# Minibinder mutations against an Acidiphilium decarboxylase

The target was 2-oxo-4-hydroxy-4-carboxy-5-ureidoimidazoline decarboxylase from Acidiphilium.

Target sequence: MNAAQTEADALIDRLNRMNRADFIDTLADIYEHSPWVAEQAASLRPFETTEAMAATMQTIVHRASAETQMELLRAHPELGRGGNLTTHSNSEQRYAGFDRLTPDIAETLAALNRAYRAKFGFPFIVAVRGQKDSLAIIAQIERRLANDPDTEAATAIDEVGKIARFRLDRLSQPER

Starting binder: MSFDFEEDREFFEKLFERLFKKLVNPEAEVSDDDIAVFVGLRRYLYSGLIPESEEAREKLFKAIEAVAKR

Computed backbone of the complex, before any changes:
């Protein structure tokens, strides 16, 4: 009797009954600029639950070629553009005593995003909801910059899957 | 070259500033050592975090030495 589960049940019933074109249009942006995921999922209907469909879509991504996965990763926007970020830069300045030369959060993110793209060849991708804590984002970029490229590509694909799940959850919500 | 986080702090601040300018310059070539030093110095200067293992500290100082020679 959970309203969220009733809405999810209604969504999957509609998705299973749609014609192929409508199904693909509905899910085209679940994976960034990658409607091919929805195209393949359409051929695997019916799904019992939205969870089963989400898992199938992520399996489609995992089984794609490394080149196709890289195209999916490169299609994502750079973090911090148009996003809601908060900052704790005053706290960092007081702790470090580095007052005059501390770049602001936007400049720091730009530098780290450039470093990340230079090392891995795709933008930094992290699944977040709502307001984003910019200091937590910075710390995560710094940790992931230590990964080797194969490990980081796999990590980024997992984050893409979390973003896709957030987008699927929004489709089931009544207030859009 | 031997480094100490407290004694060489002013040197690290200047190196961090130089690397920041390099990272925001779209025409600059960014090396893995540039990235490692930028991240390591940012963690130290902003948060007081020093690499926990001696191996990690030595690796950072090696990268600092390589970047400083340029």
């Amino acid at each position: 009797m959970n309203a969220a589960q009733t809405e999810a049940d209604a969504l999957i019933d509609r998705l299973n009954r749609m014609n192929r074109a409508d199904f693909i249009d509905t899910l085209a942006d679940i994976y960034e600029h990658s409607p091919w995921v929805a195209e393949q999922a359409a051929s695997l209907r019916p799904f019992e639950t939205t969870e089963a469909m989400a898992a199938t879509m992520q399996t489609i991504v995992h089984r794609a070629s490394a080149e196709t996965q890289m195209e999916l990763l490169r299609a994502h926007p750079e973090l911090g553009r148009g996003g809601n970020l908060t900052t704790h830069s005053n706290s960092e300045q007081r702790y470090a005593g580095f007052d005059r030369l501390t770049p602001d959060i936007a400049e720091t993110l730009a530098a780290l995003n450039r470093a990340y793209r230079a090392k891995f060849g795709f933008p930094f991708i992290v699944a977040v909801r709502g307001q984003k804590d910019s200091l937590a984002i910075i710390a995560q970029i710094e940790r992931r910059l230590a990964n080797d490229p194969d490990t980081e590509a796999a990590t980024a694909i997992d984050e893409v899957g979390k973003i896709a799940r957030f987008r699927l959850d929004r489709l089931s919500q009544p207030e859009r | 070259m031997s480094f100490d986080f407290e004694e060489d702090r002013e040197f690290f601040e200047k190196l961090f500033e130089r690397l920041f300018k390099k990272l925001v310059n779209p025409e600059a070539e960014v090396s893995d050592d540039d990235i490692a030093v930028f991240v390591g110095l940012r963690r130290y200067l902003y948060s007081g975090l020093i690499p926990e293992s001696e191996e990690a500290r030595e690796k950072l100082f090696k990268a600092i030495e390589a970047v400083a020679k340029r």

All structures and binding effects here were computed, not measured.

## F16I

Under F16I, predicted binding was far worse than for the starting design, which remained the parent. Phe16, in the binder's first helix, had rested against the target's Phe98, and with isoleucine the complex could not be modelled reliably. Isoleucine is also hydrophobic, but it is shorter and has no ring, so aromatic shape probably mattered here.

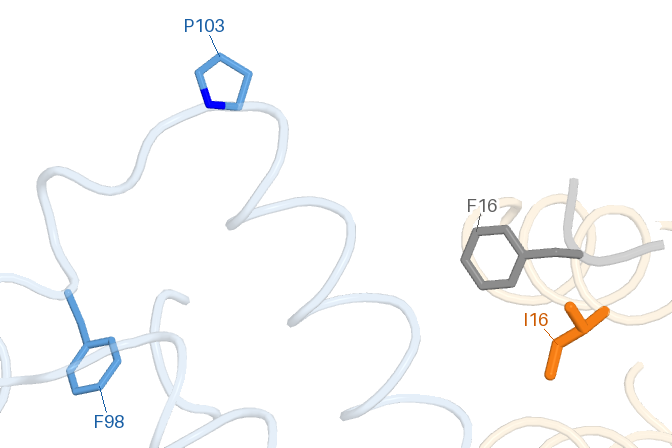
F16I near the target's Phe98 and Pro103, with the old side chain in gray, the new one in orange and target residues in blue. In every panel, a dashed line is a polar contact in that particular model; the text follows the consensus of the predictions, so the two can differ.

## A28E and F38M

The candidate with A28E and F38M was predicted to fall far below the parent. In the binder's loop, the Ala28 backbone had hydrogen-bonded to the target's Arg114, while Phe38 in the second helix had touched the target's Leu112. No dependable binding geometry emerged. Flexible methionine may have replaced the ring poorly, or glutamate may have disturbed the loop.

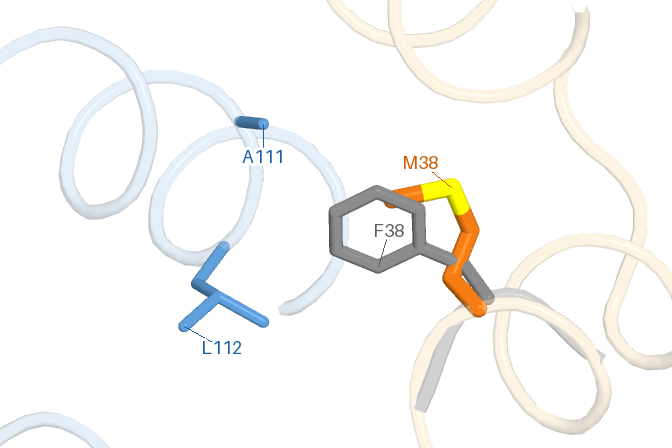
F38M overlaid on the parent's pose, with the target's Ala111 and Leu112.

## I35N and Y46L

I35N with Y46L seemed to hurt predicted binding. Both sat in the binder's second helix, where Ile35 had contacted the target's Ala115 and Leu145, and Tyr46 its Phe98 and Thr102. The candidate's placement was uncertain. Polar asparagine was a plausible mismatch for a nonpolar patch, but its effect could not be separated from the leucine's.

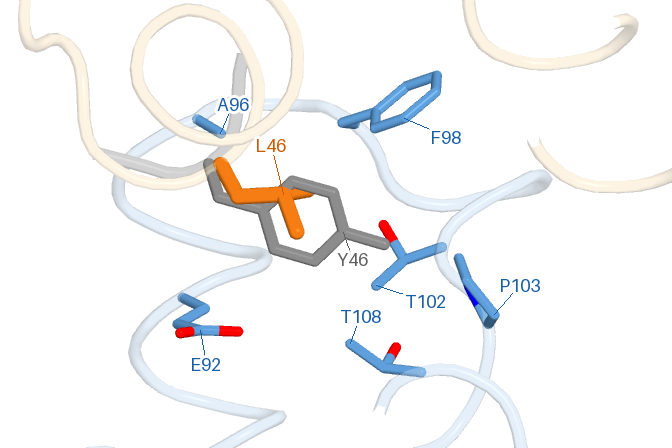
Y46L overlaid on the parent's pose, with the target's Glu92, Ala96, Phe98, Thr102, Pro103 and Thr108.

## D4S and F20K

With D4S and F20K, predicted binding was essentially unaffected, and the parent was kept. Binder position 4 had no lasting target contact in either form. Phe20, in the first helix, had lain against the target's Pro103, Glu107 and Ala111, whereas Lys20 touched Glu107 and formed a salt bridge with Asp104.

The binder shifted, trading several contacts and losing the hydrogen bond from its Pro26 backbone to the target's Arg114. Charge pairing at this acidic edge may have made up for the missing ring.

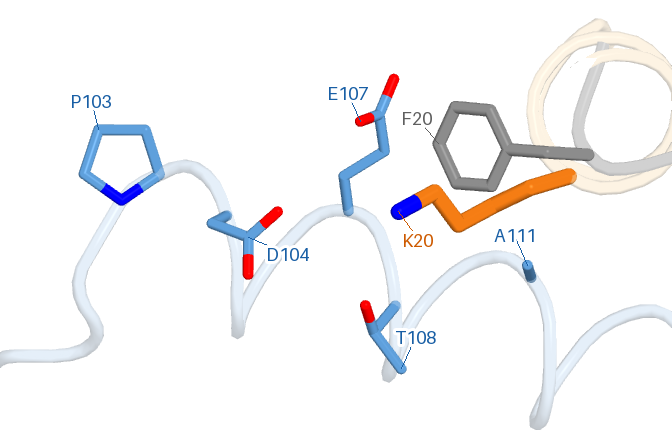
F20K with the target's Pro103, Asp104, Glu107, Thr108 and Ala111.

## F16L and V30Y

The prediction for F16L with V30Y placed the candidate below the parent, with no trustworthy arrangement on the target. Binder position 16 again lost the ring that had met the target's Phe98. Val30, in the binder's loop, had only grazed the target's Arg114 and Ala118. The result agreed with an aromatic preference at 16, although a bulky Tyr30 could also have interfered.

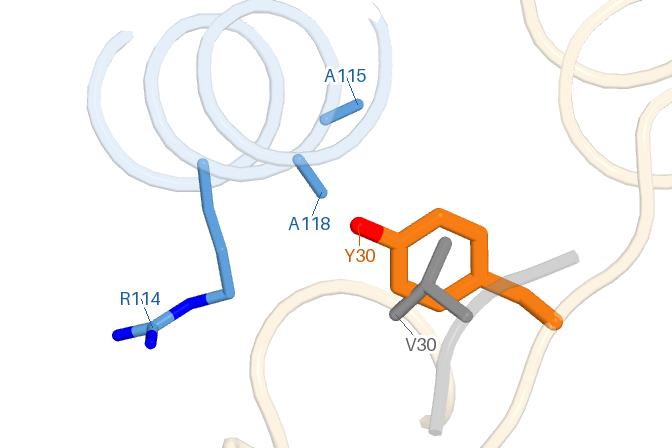
V30Y with the target's Arg114, Ala115 and Ala118.

## P26W

P26W appeared to weaken predicted binding and left the binder's position unresolved. The binder's Pro26 had offered a backbone hydrogen bond to the target's Arg114. Tryptophan keeps that backbone carbonyl but adds bulk and removes proline's rigidity, so it may have upset the shape of the loop.

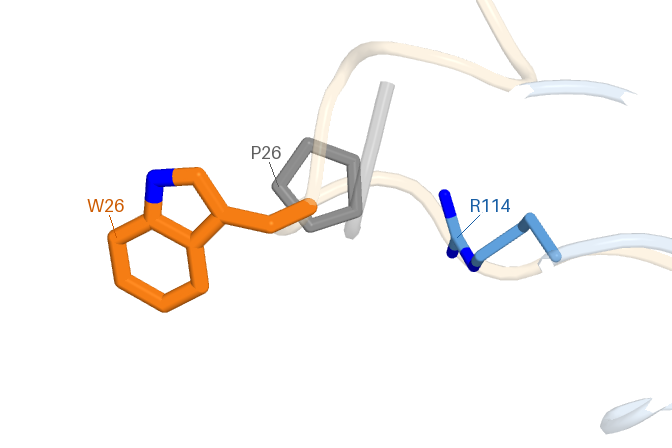
P26W with the target's Arg114.

## K22D

Under K22D, predicted binding stayed about the same, and the mutation was not retained. Lys22, near the end of the binder's first helix, had only brushed the target's Arg114, and Asp22 hydrogen-bonded to it through the backbone. No salt bridge appeared, which may explain why reversing the charge brought no clear benefit.

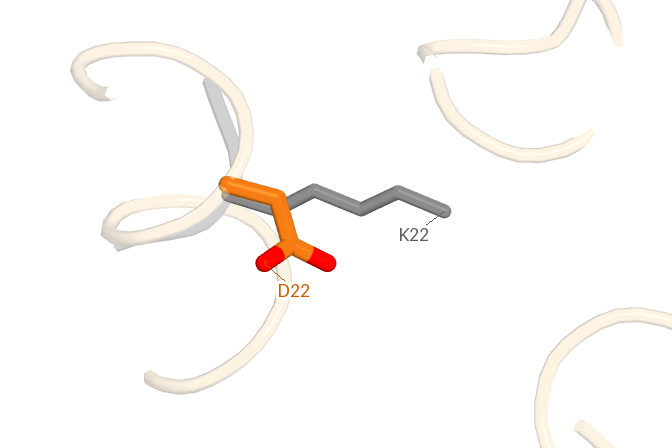
K22D, with no target residue close enough to be drawn.

## F20I and V39K

F20I with V39K came out far below the parent in the prediction, without a credible bound structure. The binder's Phe20 had covered the target's Pro103, Glu107 and Ala111, and Val39 in the second helix had touched the target's Glu142. Isoleucine offered neither the broad ring nor the salt bridge seen with Lys20. Lys39 might have paired with Glu142, but the candidate gave no evidence of that, and either mutation could have caused the drop.

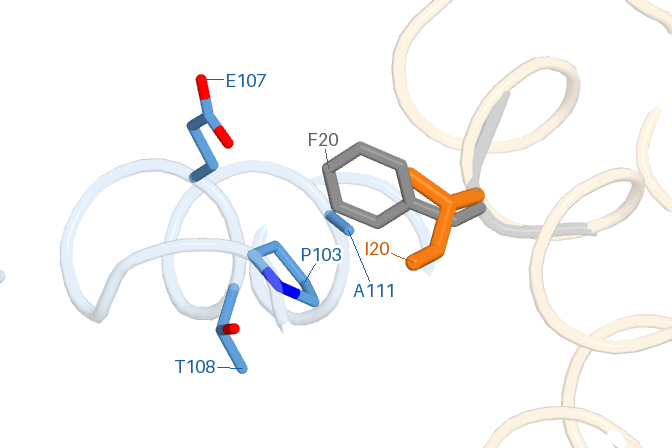
F20I overlaid on the parent's pose, with the target's Pro103, Glu107, Thr108 and Ala111.

## E13L and R42K

E13L with R42K looked harmful to predicted binding, and the new contacts could not be assigned. The binder's Glu13, in the first helix, had leaned on the target's Phe98. Its Arg42, in the second, had touched the target's Thr108 and formed a salt bridge with Glu142. Lysine kept the charge but has less reach and fewer hydrogen-bond donors, which may have mattered, though Leu13 was an equally possible cause.

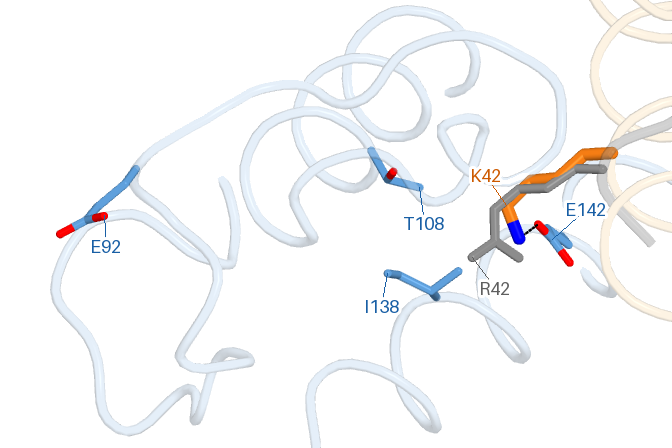
R42K with the target's Glu92, Thr108, Ile138 and Glu142.

## R9K and I35V

With R9K and I35V, predicted binding was little changed, so the parent stayed. Lys9, in the binder's first helix, lost the hydrogen bond that arginine had made to the target's Ala96 backbone. The smaller Val35 kept the target's Ala115 but no longer reached Leu145. The binder's Pro26 and Val39 also lost their links to the target's Arg114 and Glu142, respectively. These contacts therefore seemed dispensable.

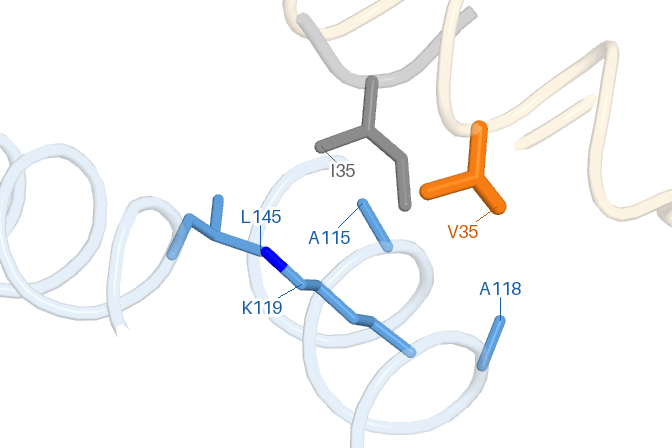
I35V with the target's Ala115, Ala118, Lys119 and Leu145.

## F38K

Modelling of F38K placed it far below the parent and found no convincing pose. This time the binder's Phe38 was changed alone. Its ring had sat against the target's Leu112, and lysine probably brought an unpaired charge into that hydrophobic contact. The earlier methionine candidate had also fared badly, suggesting that the ring itself could matter.

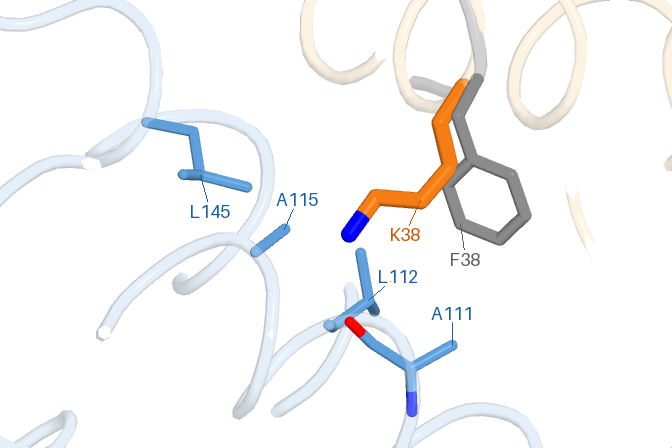
F38K overlaid on the parent's pose, with the target's Ala111, Leu112, Ala115 and Leu145.

## F16Y and E17K

F16Y with E17K appeared to help predicted binding, and this candidate became the parent. Tyr16 kept an aromatic ring in the binder's first helix but lost the contact with the target's Phe98. Neither Tyr16 nor Lys17 held a persistent target contact, and Glu17 had had none either.

Instead, the binder moved. Its Leu23 gained packing against the target's Arg114, Ile35 against Ala118, and Phe38 against Ala115. Its Pro26, Ile35 and Val39 lost their links to the target's Arg114, Leu145 and Glu142, respectively. Better seating on the target helix may have produced the gain, but the contacts did not show which mutation was responsible.

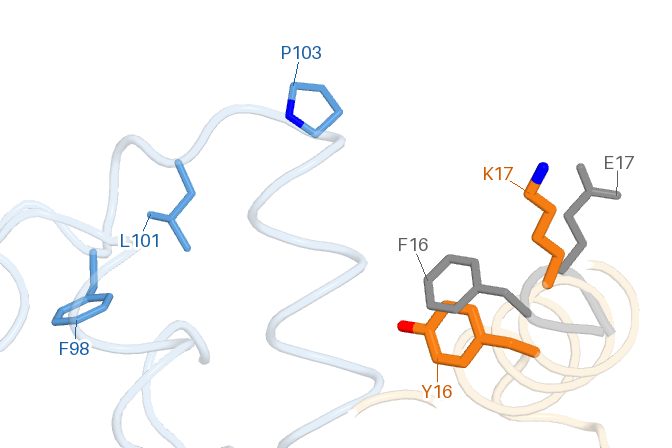
F16Y and E17K with the target's Phe98, Leu101 and Pro103.

## N25L and I35L

Under N25L and I35L, predicted binding was far worse than for the new parent, and the docking was uncertain. The backbone of Asn25, in the binder's loop, had hydrogen-bonded to the target's Arg114, and Ile35 had fitted against the target's Ala115 and Ala118. Asparagine often stabilizes turns at helix ends, so leucine may have reshaped the loop. Alternatively, Leu35 may have lacked a useful feature shared by isoleucine and valine, their branching near the backbone.

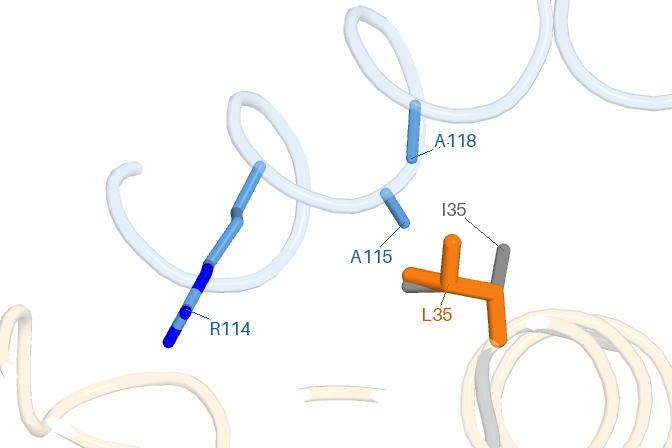
I35L overlaid on the parent's pose, with the target's Arg114, Ala115 and Ala118.

## L23F

The prediction put L23F level with the parent, and it was not carried forward. At the end of the binder's first helix, Phe23 kept leucine's packing on the target's Ala111 and Arg114 and its backbone hydrogen bond to Arg114. It also reached the target's Ala115, while the binder's Ile35 exchanged Ala115 for Lys119. The larger side chain seemed to redistribute packing without improving it.

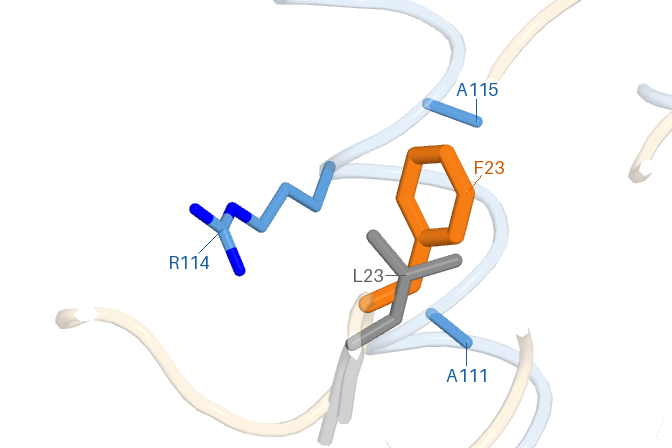
L23F with the target's Ala111, Arg114 and Ala115.

## Y46V

Y46V gave a large improvement in predicted binding and became the parent. In the previous parent, Tyr46 in the binder's second helix no longer had a stable target contact. Val46 nestled against the target's Phe98. In the first helix, the binder's Glu13 gained the target's Leu101, and Tyr16 both touched and hydrogen-bonded to Thr102. The binder's Arg42 lost packing against the target's Glu142 but still formed a salt bridge with it.

A compact side chain probably let this target loop settle against both helices. Leucine at 46 had been in a poorer candidate, but with I35N and a different parent, so size alone was not established as the cause.

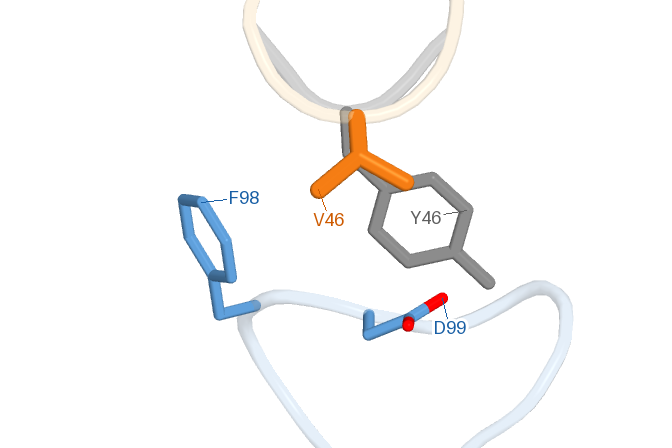
Y46V with the target's Phe98 and Asp99, the old binder overlaid on the new pose.

## R42F

With R42F, predicted binding was far worse, and the parent was retained. The binder's Arg42 had formed salt bridges with the target's Asp99 and Glu142. Phenylalanine could make neither, and no reliable complex was obtained. Losing the positive charge between the two acidic groups was a likely cause, and the earlier lysine candidate hinted that arginine's shape also counted.

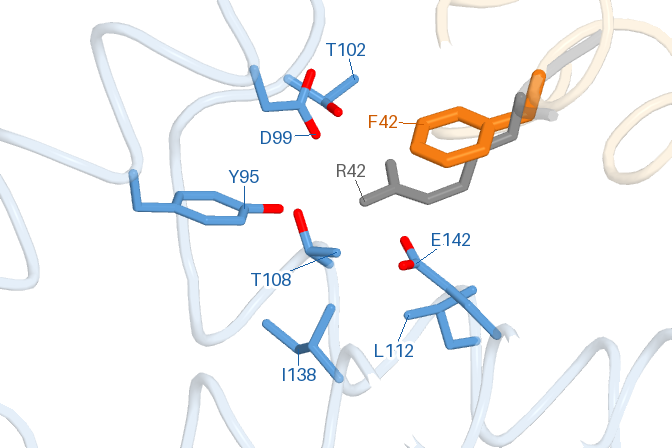
R42F overlaid on the parent's pose, with the target's Tyr95, Asp99, Thr102, Thr108, Leu112, Ile138 and Glu142.

## The final design

The best design carried F16Y, E17K and Y46V. It was predicted to bind far better than the starting design, with a confidently modelled interface.

Final binder: MSFDFEEDREFFEKLYKRLFKKLVNPEAEVSDDDIAVFVGLRRYLVSGLIPESEEAREKLFKAIEAVAKR

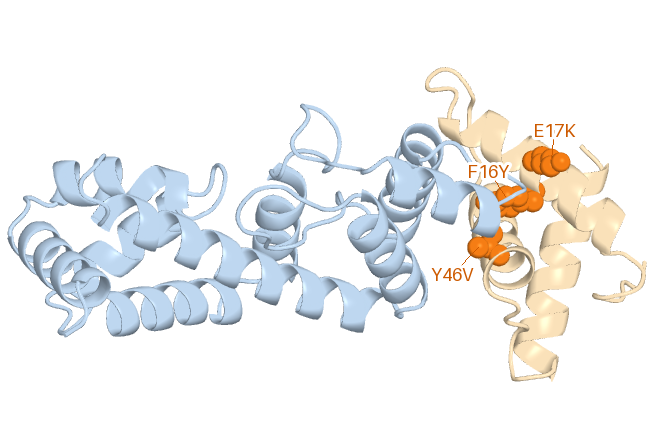
The final complex, with the target in pale blue, the binder in pale orange and the side chains that differed from the start as orange spheres.

## What the predictions favored

Along the target helix bearing Ala111, Leu112, Ala115 and Ala118, the predictions favored hydrophobic packing: phenylalanine at binder position 38, leucine or phenylalanine at 23, and isoleucine or valine at 35. Phe20 covered the neighboring surface, though lysine was tolerated there when it paired with the target's Asp104. The target's Arg114 was held by backbone hydrogen bonds from binder positions 22, 23, 25 and 28, while its Asp99 and Glu142 called for arginine at 42.

At the target loop bearing Phe98, Leu101 and Thr102, the predictions favored a compact valine at binder position 46 and an aromatic residue at 16, where tyrosine added a hydrogen bond. The binder's Glu13, Tyr16, Lys17 and Leu45 gathered around the target's Leu101.

The clearest substitutions to avoid were isoleucine at binder position 16, tryptophan at 26, lysine at 38 and phenylalanine at 42. The other unfavorable mutations came in pairs and remained individually uncertain.